# Fitting a minibinder to the strand and helix of a probable N-acetyltransferase

An exposed protein strand offers backbone hydrogen bonds, but a binder has to displace water to make them. The site on this target, a bacterial protein annotated as probable N-acetyltransferase 14, set such a strand beside a helix bearing both greasy and charged side chains. The chemical problem was to cover the nonpolar surface while leaving the polar groups with partners. All structures and binding effects described here were computed, and none were measured.

Target sequence: MALKIIDHGTPDYTNMVRLREDILRKPLGLTFTPEELEKEKSNLMIGAYEDDKILGCCMLVEEAPQTVRLRQMAVLNDLQGKGVGKALIQFAENLARDHGYRRITMHARKNAVGFYEKMGYNVQGGEFEEVTIPHVVMEKEL

Starting binder, 69 residues: QNRREPLAVIPNSPRVPVDVIAEPIQKDGGLRIQYYIEIVYDDDDDDDDEEVSDEVMREAIRIIRELRQ

Predicted complex (target, then binder):
Amino acid sequence: MALKIIDHGTPDYTNMVRLREDILRKPLGLTFTPEELEKEKSNLMIGAYEDDKILGCCMLVEEAPQTVRLRQMAVLNDLQGKGVGKALIQFAENLARDHGYRRITMHARKNAVGFYEKMGYNVQGGEFEEVTIPHVVMEKEL
Amino acid sequence: QNRREPLAVIPNSPRVPVDVIAEPIQKDGGLRIQYYIEIVYDDDDDDDDEEVSDEVMREAIRIIRELRQ
């Protein structure tokens, strides 16, 4: 399995967007607009690969000088339990550390809380809905 | 598979090593180098953790950062 930093405007980015659409947007009847894609140009983007096939992705969006928000976490469903999500999060945490960040936050889907808790994330506050799906805020000190 | 020879092999004993790979890519009529991490899992032993330590991951990322500058 390969872990890559994905640069905006590359074939890897095109494949990341397709994966994100398939997993996160199309089930809700949504796609990405060009404006949305242009706005993420400066974010840190990460992909996990087997050969040339993208298996999963995530991104880090600066929220404050020492805080990043983990967003757009997507992993192929038939690869759960293969450690793709864990590897993505570990790489993201260490990439964030390398950039001087000290905290990661996220809006975690309620059904993913157990996964992030095993990785040392803690729930902050109560449940809320985003796009009709229940979420919680989670965070970890790096 | 046809992966390139690693630029660096970061020991992660007793777990699998982490390789830093340099791969030439074609972009917009030019040649560029992509740097990434490859983890080779041992599938014949399920008793041990196959995890990469944070120290090894940080070292690999440090190497990639220096190569990308």

In the starting model, the binder's third strand paired with the target's first, through backbone hydrogen bonds from Ile37 to target Leu3 and from Ile39 to target Met1. The binder's helix lay along the target helix, from Gln90 to Asp98. A script chose the swaps, and each variant was built on the best design so far, called the working design.

## E38M + I39S + M57H

With E38M + I39S + M57H in place, predicted binding was far weaker than for the starting design, and no reliable pose emerged. Binder Glu38 had only grazed the target, but Ile39 had paired with target Met1, and Met57 had rested on target Gln90, Phe91 and Asn94. Serine favors strands less than isoleucine does, and histidine is more polar than methionine, so either could have contributed. The starting design was kept.

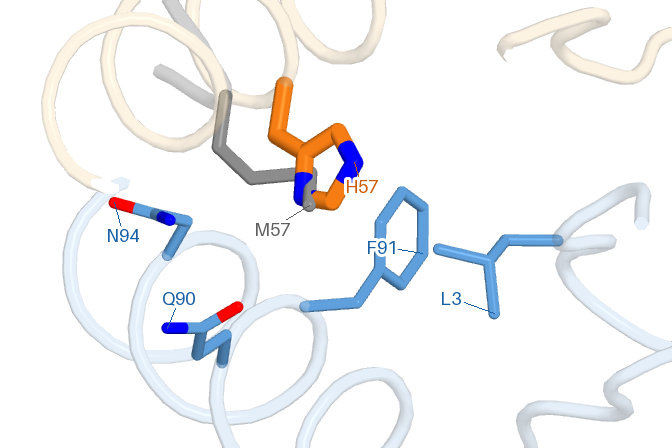
M57H near target Leu3, Gln90, Phe91 and Asn94, with the old side chain gray, the new one orange and target residues blue. In every panel, a dashed line is a polar contact in that particular model; the text follows the consensus of the predictions, so the two can differ.

## N2G + Q26E

N2G + Q26E had a plain consequence for predicted complex formation: a gain. Binder loop position 2 made no steady contact either way, while Glu26, on the second strand, newly brushed target Gly9, Thr10 and Pro11. Binder Lys27 gained packing against target Asp7, and binder Glu51 lost its salt bridge to target Lys86. These mixed shifts offered no clear explanation. Both swaps entered the working design.

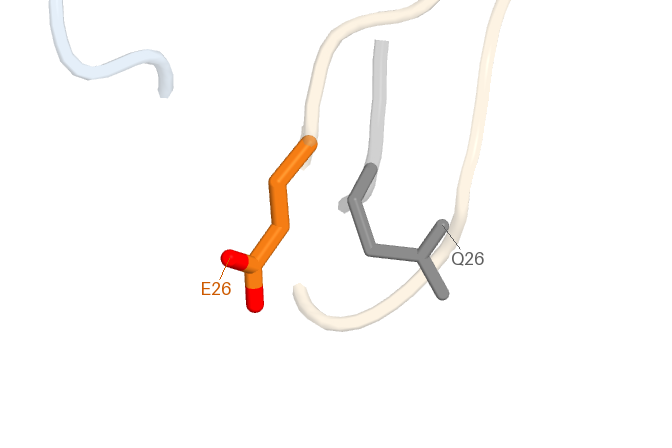
Q26E on the binder, with no target residue close enough to be drawn.

## D54H + R68I

The next pair was D54H + R68I, and modelled binding worsened sharply, leaving no dependable pose. On the binder helix, Asp54 had hydrogen-bonded to target Gln90 and Asn94, while Arg68 had lain against target Ile5 and formed a salt bridge with Asp7. Histidine offers different hydrogen-bond geometry and isoleucine has no charge, so polar anchors at both ends of the helix were plausibly lost together. Neither swap was kept.

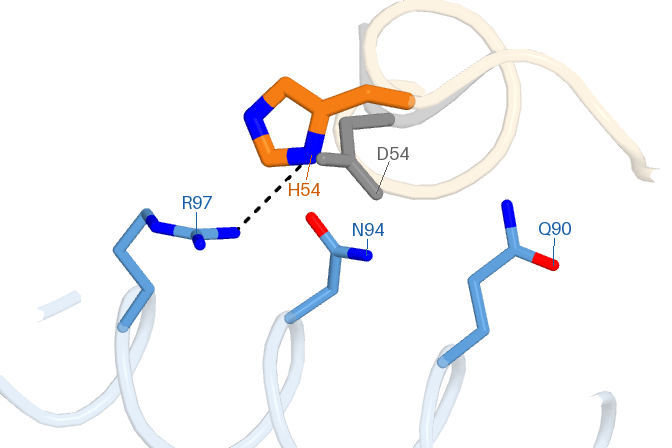
D54H beside target Gln90, Asn94 and Arg97.

## E23R + Q34L + R68L

According to the prediction, the E23R + Q34L + R68L variant bound far worse than the working design. On the binder's second strand, Arg23 gained a salt bridge to target Asp52 but put positive charge beside target Lys4, formerly the partner of Glu23. On the third strand, Leu34 packed against Lys4, giving up the hydrogen bond from Gln34 to target Asp12. Binder Leu68 lost steady contact. The new interactions apparently could not repay these losses, and the variant was dropped.

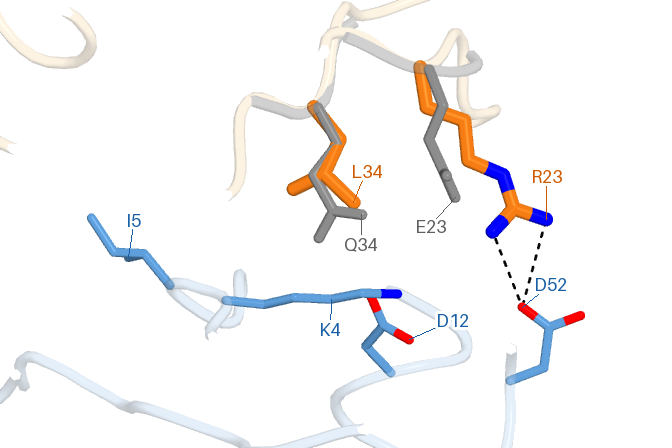
Q34L and E23R among target Lys4, Ile5, Asp12 and Asp52.

## Y36M + R62E

In the model, Y36M + R62E appeared to leave the binder worse at binding. Met36 still covered target Ala2 and Lys4, as Tyr36 had, although neighboring Ile37 lost its packing against target Leu3. Binder helix position 62 only skimmed target Asp98 before and after. A flexible chain may have supported the strand pairing less well than a ring, or the added negative charge may have been unwelcome near Asp98. The working design stood.

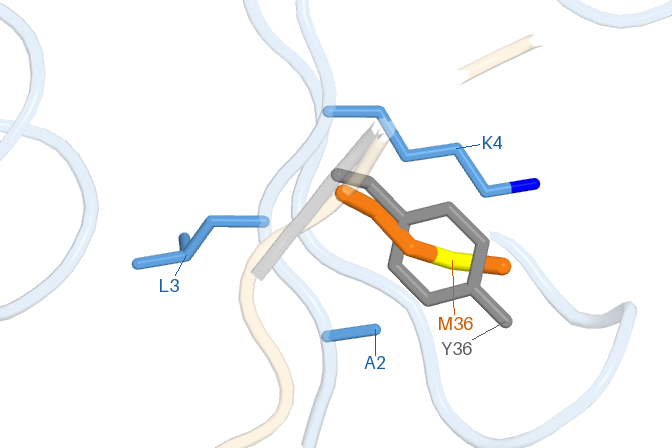
Y36M against target Ala2, Leu3 and Lys4.

## R4K + P17S

The binder next received R4K + P17S, and the computed outcome was an improvement. Neither position, one in a loop and one in the second strand, touched the target steadily. Elsewhere, binder Glu51 regained its salt bridge to target Lys86, and binder Tyr41 lost contact with target Met1. Replacing proline restores a backbone hydrogen-bond donor and might have steadied the strand, but the contacts did not establish a cause. Both swaps were carried forward.

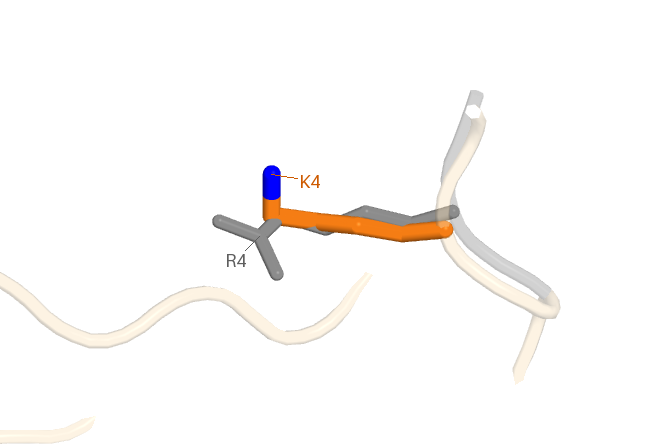
R4K on the binder, with no target residue near enough to appear.

## R15H + Q34N + D42N

With R15H + Q34N + D42N in place, predicted binding was stronger than for the working design. Binder loop positions 15 and 42 stayed clear of the target. The shorter Asn34 gave up the hydrogen bond to target Asp12 and touched Lys4, Ile5 and Asp12 only lightly, so that bond was evidently dispensable. The salt bridge from binder Glu23 to target Lys4, which came and went between models, reappeared, though Glu23 also sat near the like-charged Asp12. All three swaps were adopted, with none separately creditable.

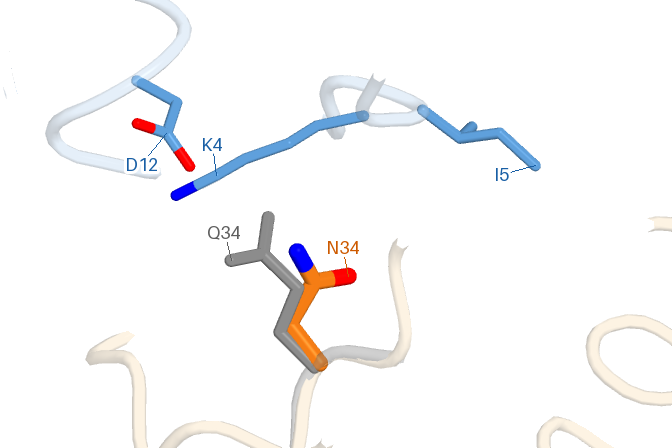
Q34N near target Lys4, Ile5 and Asp12.

## L31P + D46G

For L31P + D46G, the modelled consequence for complex formation was a loss. Neither binder position contacted the target steadily, but binder Lys27 slipped off target Thr10 while Arg68 regained packing on target Ile5. Position 31 lay in the third strand, where proline can disrupt backbone hydrogen bonding, so an indirect distortion was plausible. The pair was set aside.

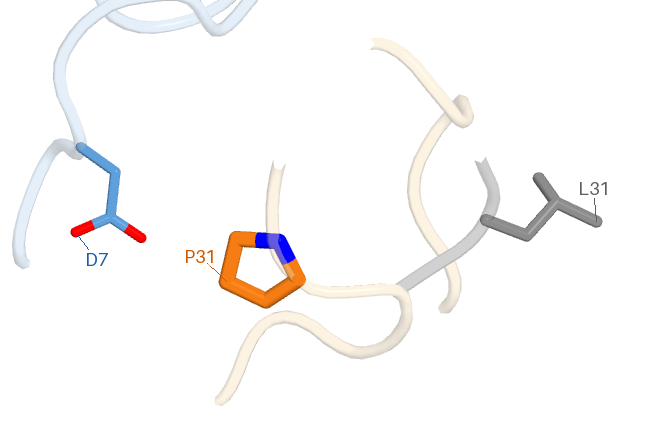
L31P near target Asp7, with the old binder laid onto the new pose.

## E23D + V52A

Next came E23D + V52A, for which computed binding worsened greatly. Aspartate kept the charge at binder position 23 but, being one methylene shorter, no longer reached target Lys4. In the binder loop, Ala52 kept the backbone hydrogen bond to target Gln90. The lost salt bridge was the visible change, although the smaller alanine could also have mattered. The working design was retained.

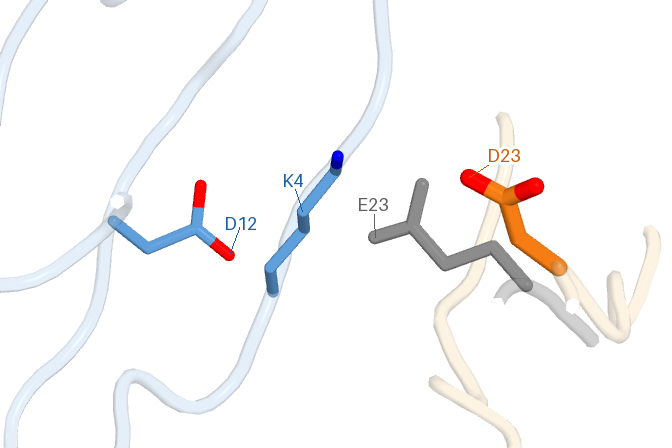
E23D near target Lys4 and Asp12.

## D46G + E51P

The prediction had the D46G + E51P variant binding about as well as the working design. Binder position 46 remained out of contact, and Pro51 merely brushed target Lys86, where Glu51 had packed and formed a salt bridge. That loop bridge therefore seemed expendable, perhaps because water competes well for exposed charges. Tolerance of Gly46 here also pointed toward L31P as the earlier liability. Neither swap was adopted.

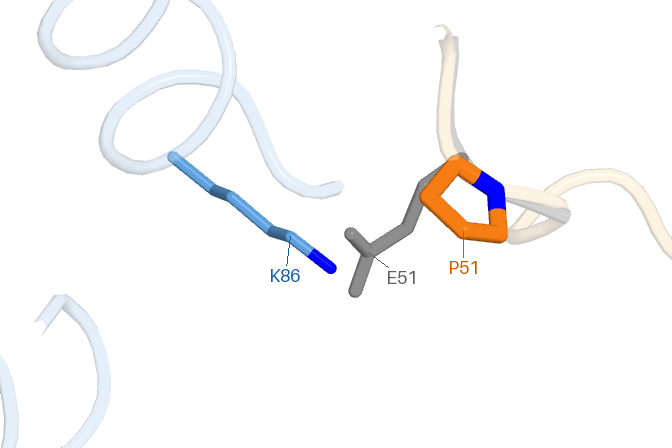
E51P beside target Lys86.

## I25L + Y36H

In the model, I25L + Y36H left the binder much worse at binding. Binder His36 kept contact with target Lys4 but lost Ala2, suggesting that the smaller ring covered too little of the strand. On the binder's second strand, Leu25 lost the faint contact Ile25 had made with target Thr10, and Lys27 also came away from that residue. Either swap could have been responsible, and both were discarded.

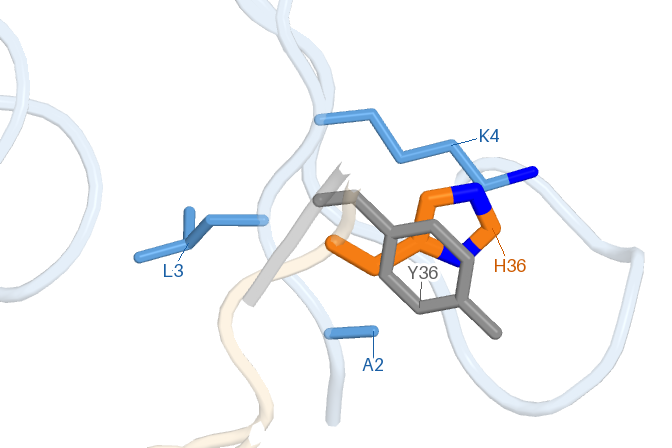
Y36H against target Ala2, Leu3 and Lys4.

## E51D + R62Y

The binder was then given E51D + R62Y, and the predicted outcome was a steep decline, with no trustworthy pose. Binder Glu51 had bridged to target Lys86, and Arg62 had only grazed target Asp98. Since Pro51 had been tolerated, losing the bridge alone was an unlikely explanation. Tyrosine at 62 or an effect of aspartate on the loop remained possible. The working design stayed as it was.

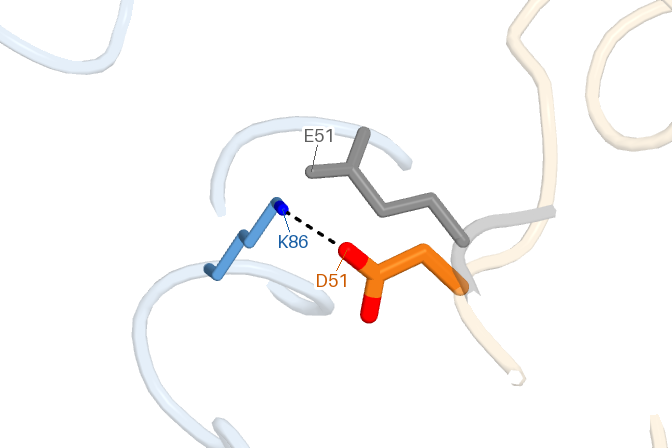
E51D beside target Lys86.

## Y36N + R68M

With Y36N + R68M in place, computed binding was far weaker, and the complex could not be modelled confidently. Asparagine lacks the broad ring that binder Tyr36 had laid over target Ala2 and Lys4. Methionine approaches the length of binder Arg68 but cannot form its salt bridge to target Asp7. Both losses may have counted, and neither swap was kept.

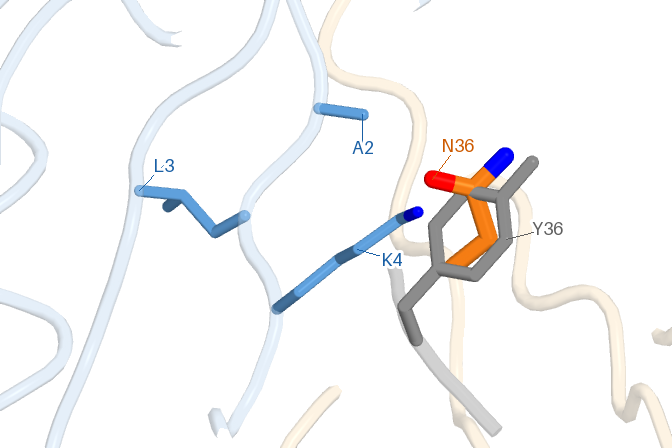
Y36N near target Ala2, Leu3 and Lys4.

## V52S + M57Y + R68N

The expected consequence of V52S + M57Y + R68N for complex formation was a loss. Binder Ser52 preserved the backbone bond to target Gln90, and Tyr57 added target Leu3 to the contacts Met57 had made. Asn68 lost the salt bridge to target Asp7, which paired with binder Lys27 instead. Wider packing and a substitute bridge were apparently insufficient, so the variant was not carried forward.

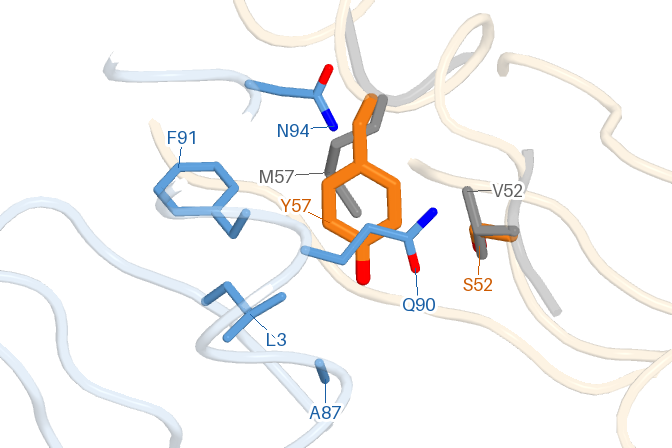
M57Y and V52S near target Leu3, Ala87, Gln90, Phe91 and Asn94.

## Y36T + E38I

Y36T + E38I followed, and predicted binding worsened markedly. Binder Thr36 touched target Lys4 but no longer Ala2, while Ile38 stayed as peripheral as Glu38 had been. Binder Ile37 lost its packing on target Leu3, although Asn34 gained a hydrogen bond to the backbone of target Ile5. Both new residues favor strands, so lost coverage seemed a likelier cause than poor strand propensity. The pair was dropped.

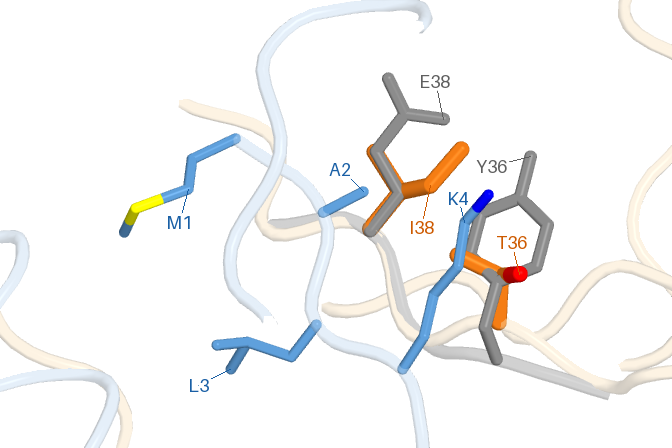
Y36T and E38I along target Met1, Ala2, Leu3 and Lys4.

## E23D + E26P

According to the prediction, the E23D + E26P variant bound worse than the working design. Binder Asp23 again fell short of target Lys4, and Pro26 lost the light contacts with target Gly9, Thr10 and Pro11. The repeated result suggested that reach mattered at position 23, though proline in the same strand complicated that reading. Neither swap was retained.

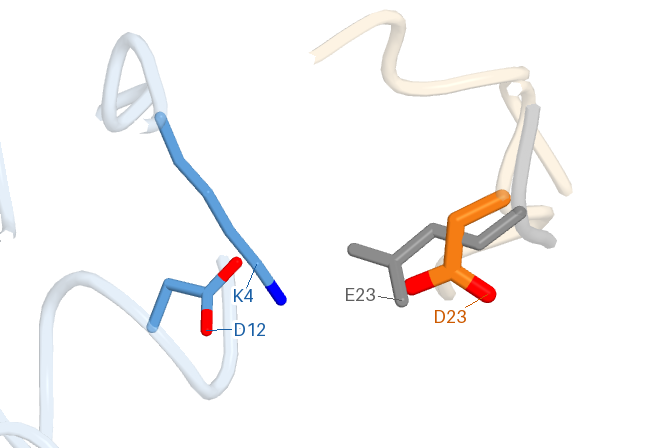
E23D shown with target Lys4 and Asp12.

## R3P + D46G + E51P

In the model, R3P + D46G + E51P appeared to leave binding about the same. Binder loop positions 3 and 46 made no steady contact, and Pro51 again gave up the salt bridge to target Lys86. Because D46G + E51P alone had behaved alike, R3P seemed to add little. The working design was unchanged.

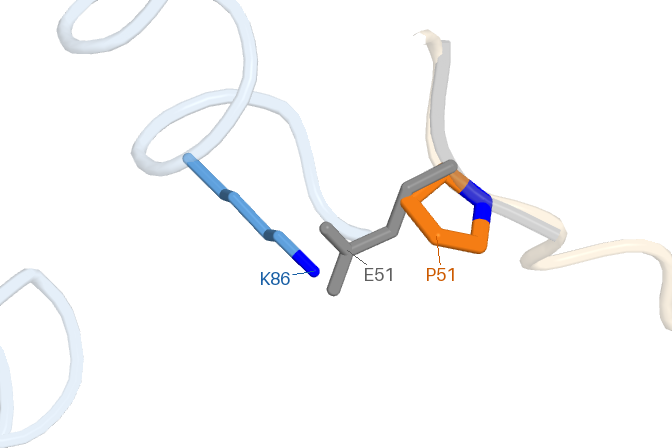
E51P shown with target Lys86.

## What the target wants from a binder

The best design carried N2G + R4K + R15H + P17S + Q26E + Q34N + D42N and was predicted to bind far better than the start, with a confidently modelled interface.

Final binder: QGRKEPLAVIPNSPHVSVDVIAEPIEKDGGLRINYYIEIVYNDDDDDDDEEVSDEVMREAIRIIRELRQ

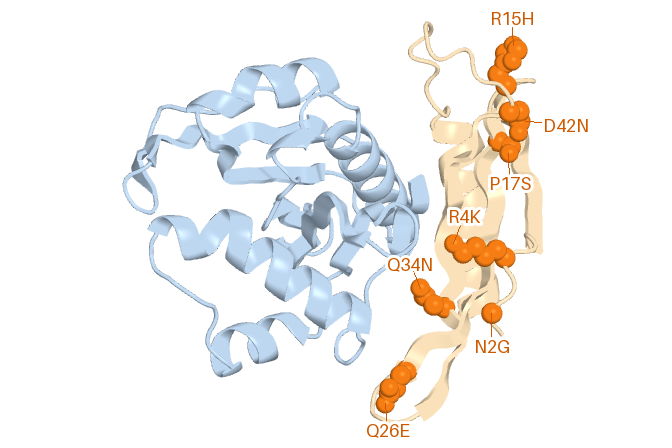
The whole final complex, with the target pale blue, the binder pale orange and side chains that differ from the start as orange spheres.

The retained swaps all lay at the margins of the interface or away from it. The predictions favored preserving its center: backbone pairing from binder Ile37 and Ile39 to target Leu3 and Met1, and nonpolar side chains at 37, 57 and 61 around target Phe91. They also favored a broad aromatic ring, Tyr36, over target Ala2 and Lys4.

Around that center, the favored arrangement had a long acidic side chain, Glu23, reaching target Lys4, a long basic one, Arg68, meeting target Asp7, and Asp54 hydrogen-bonding to target Gln90 and Asn94. Binder Arg65 paired with target Asp98, and the backbone of Asp28 bonded to target Gly9, though neither was varied. The bridge from Glu51 and the hydrogen bond from Gln34 appeared optional.

The predictions argued against shortening or reversing the charge at 23, shrinking the side chain at 36, neutralizing 68, replacing Met57 or Arg62, and adding proline within strands. Because the swaps always came in groups, these preferences remained inferences, best supported at positions 23, 36 and 68, where several variants agreed.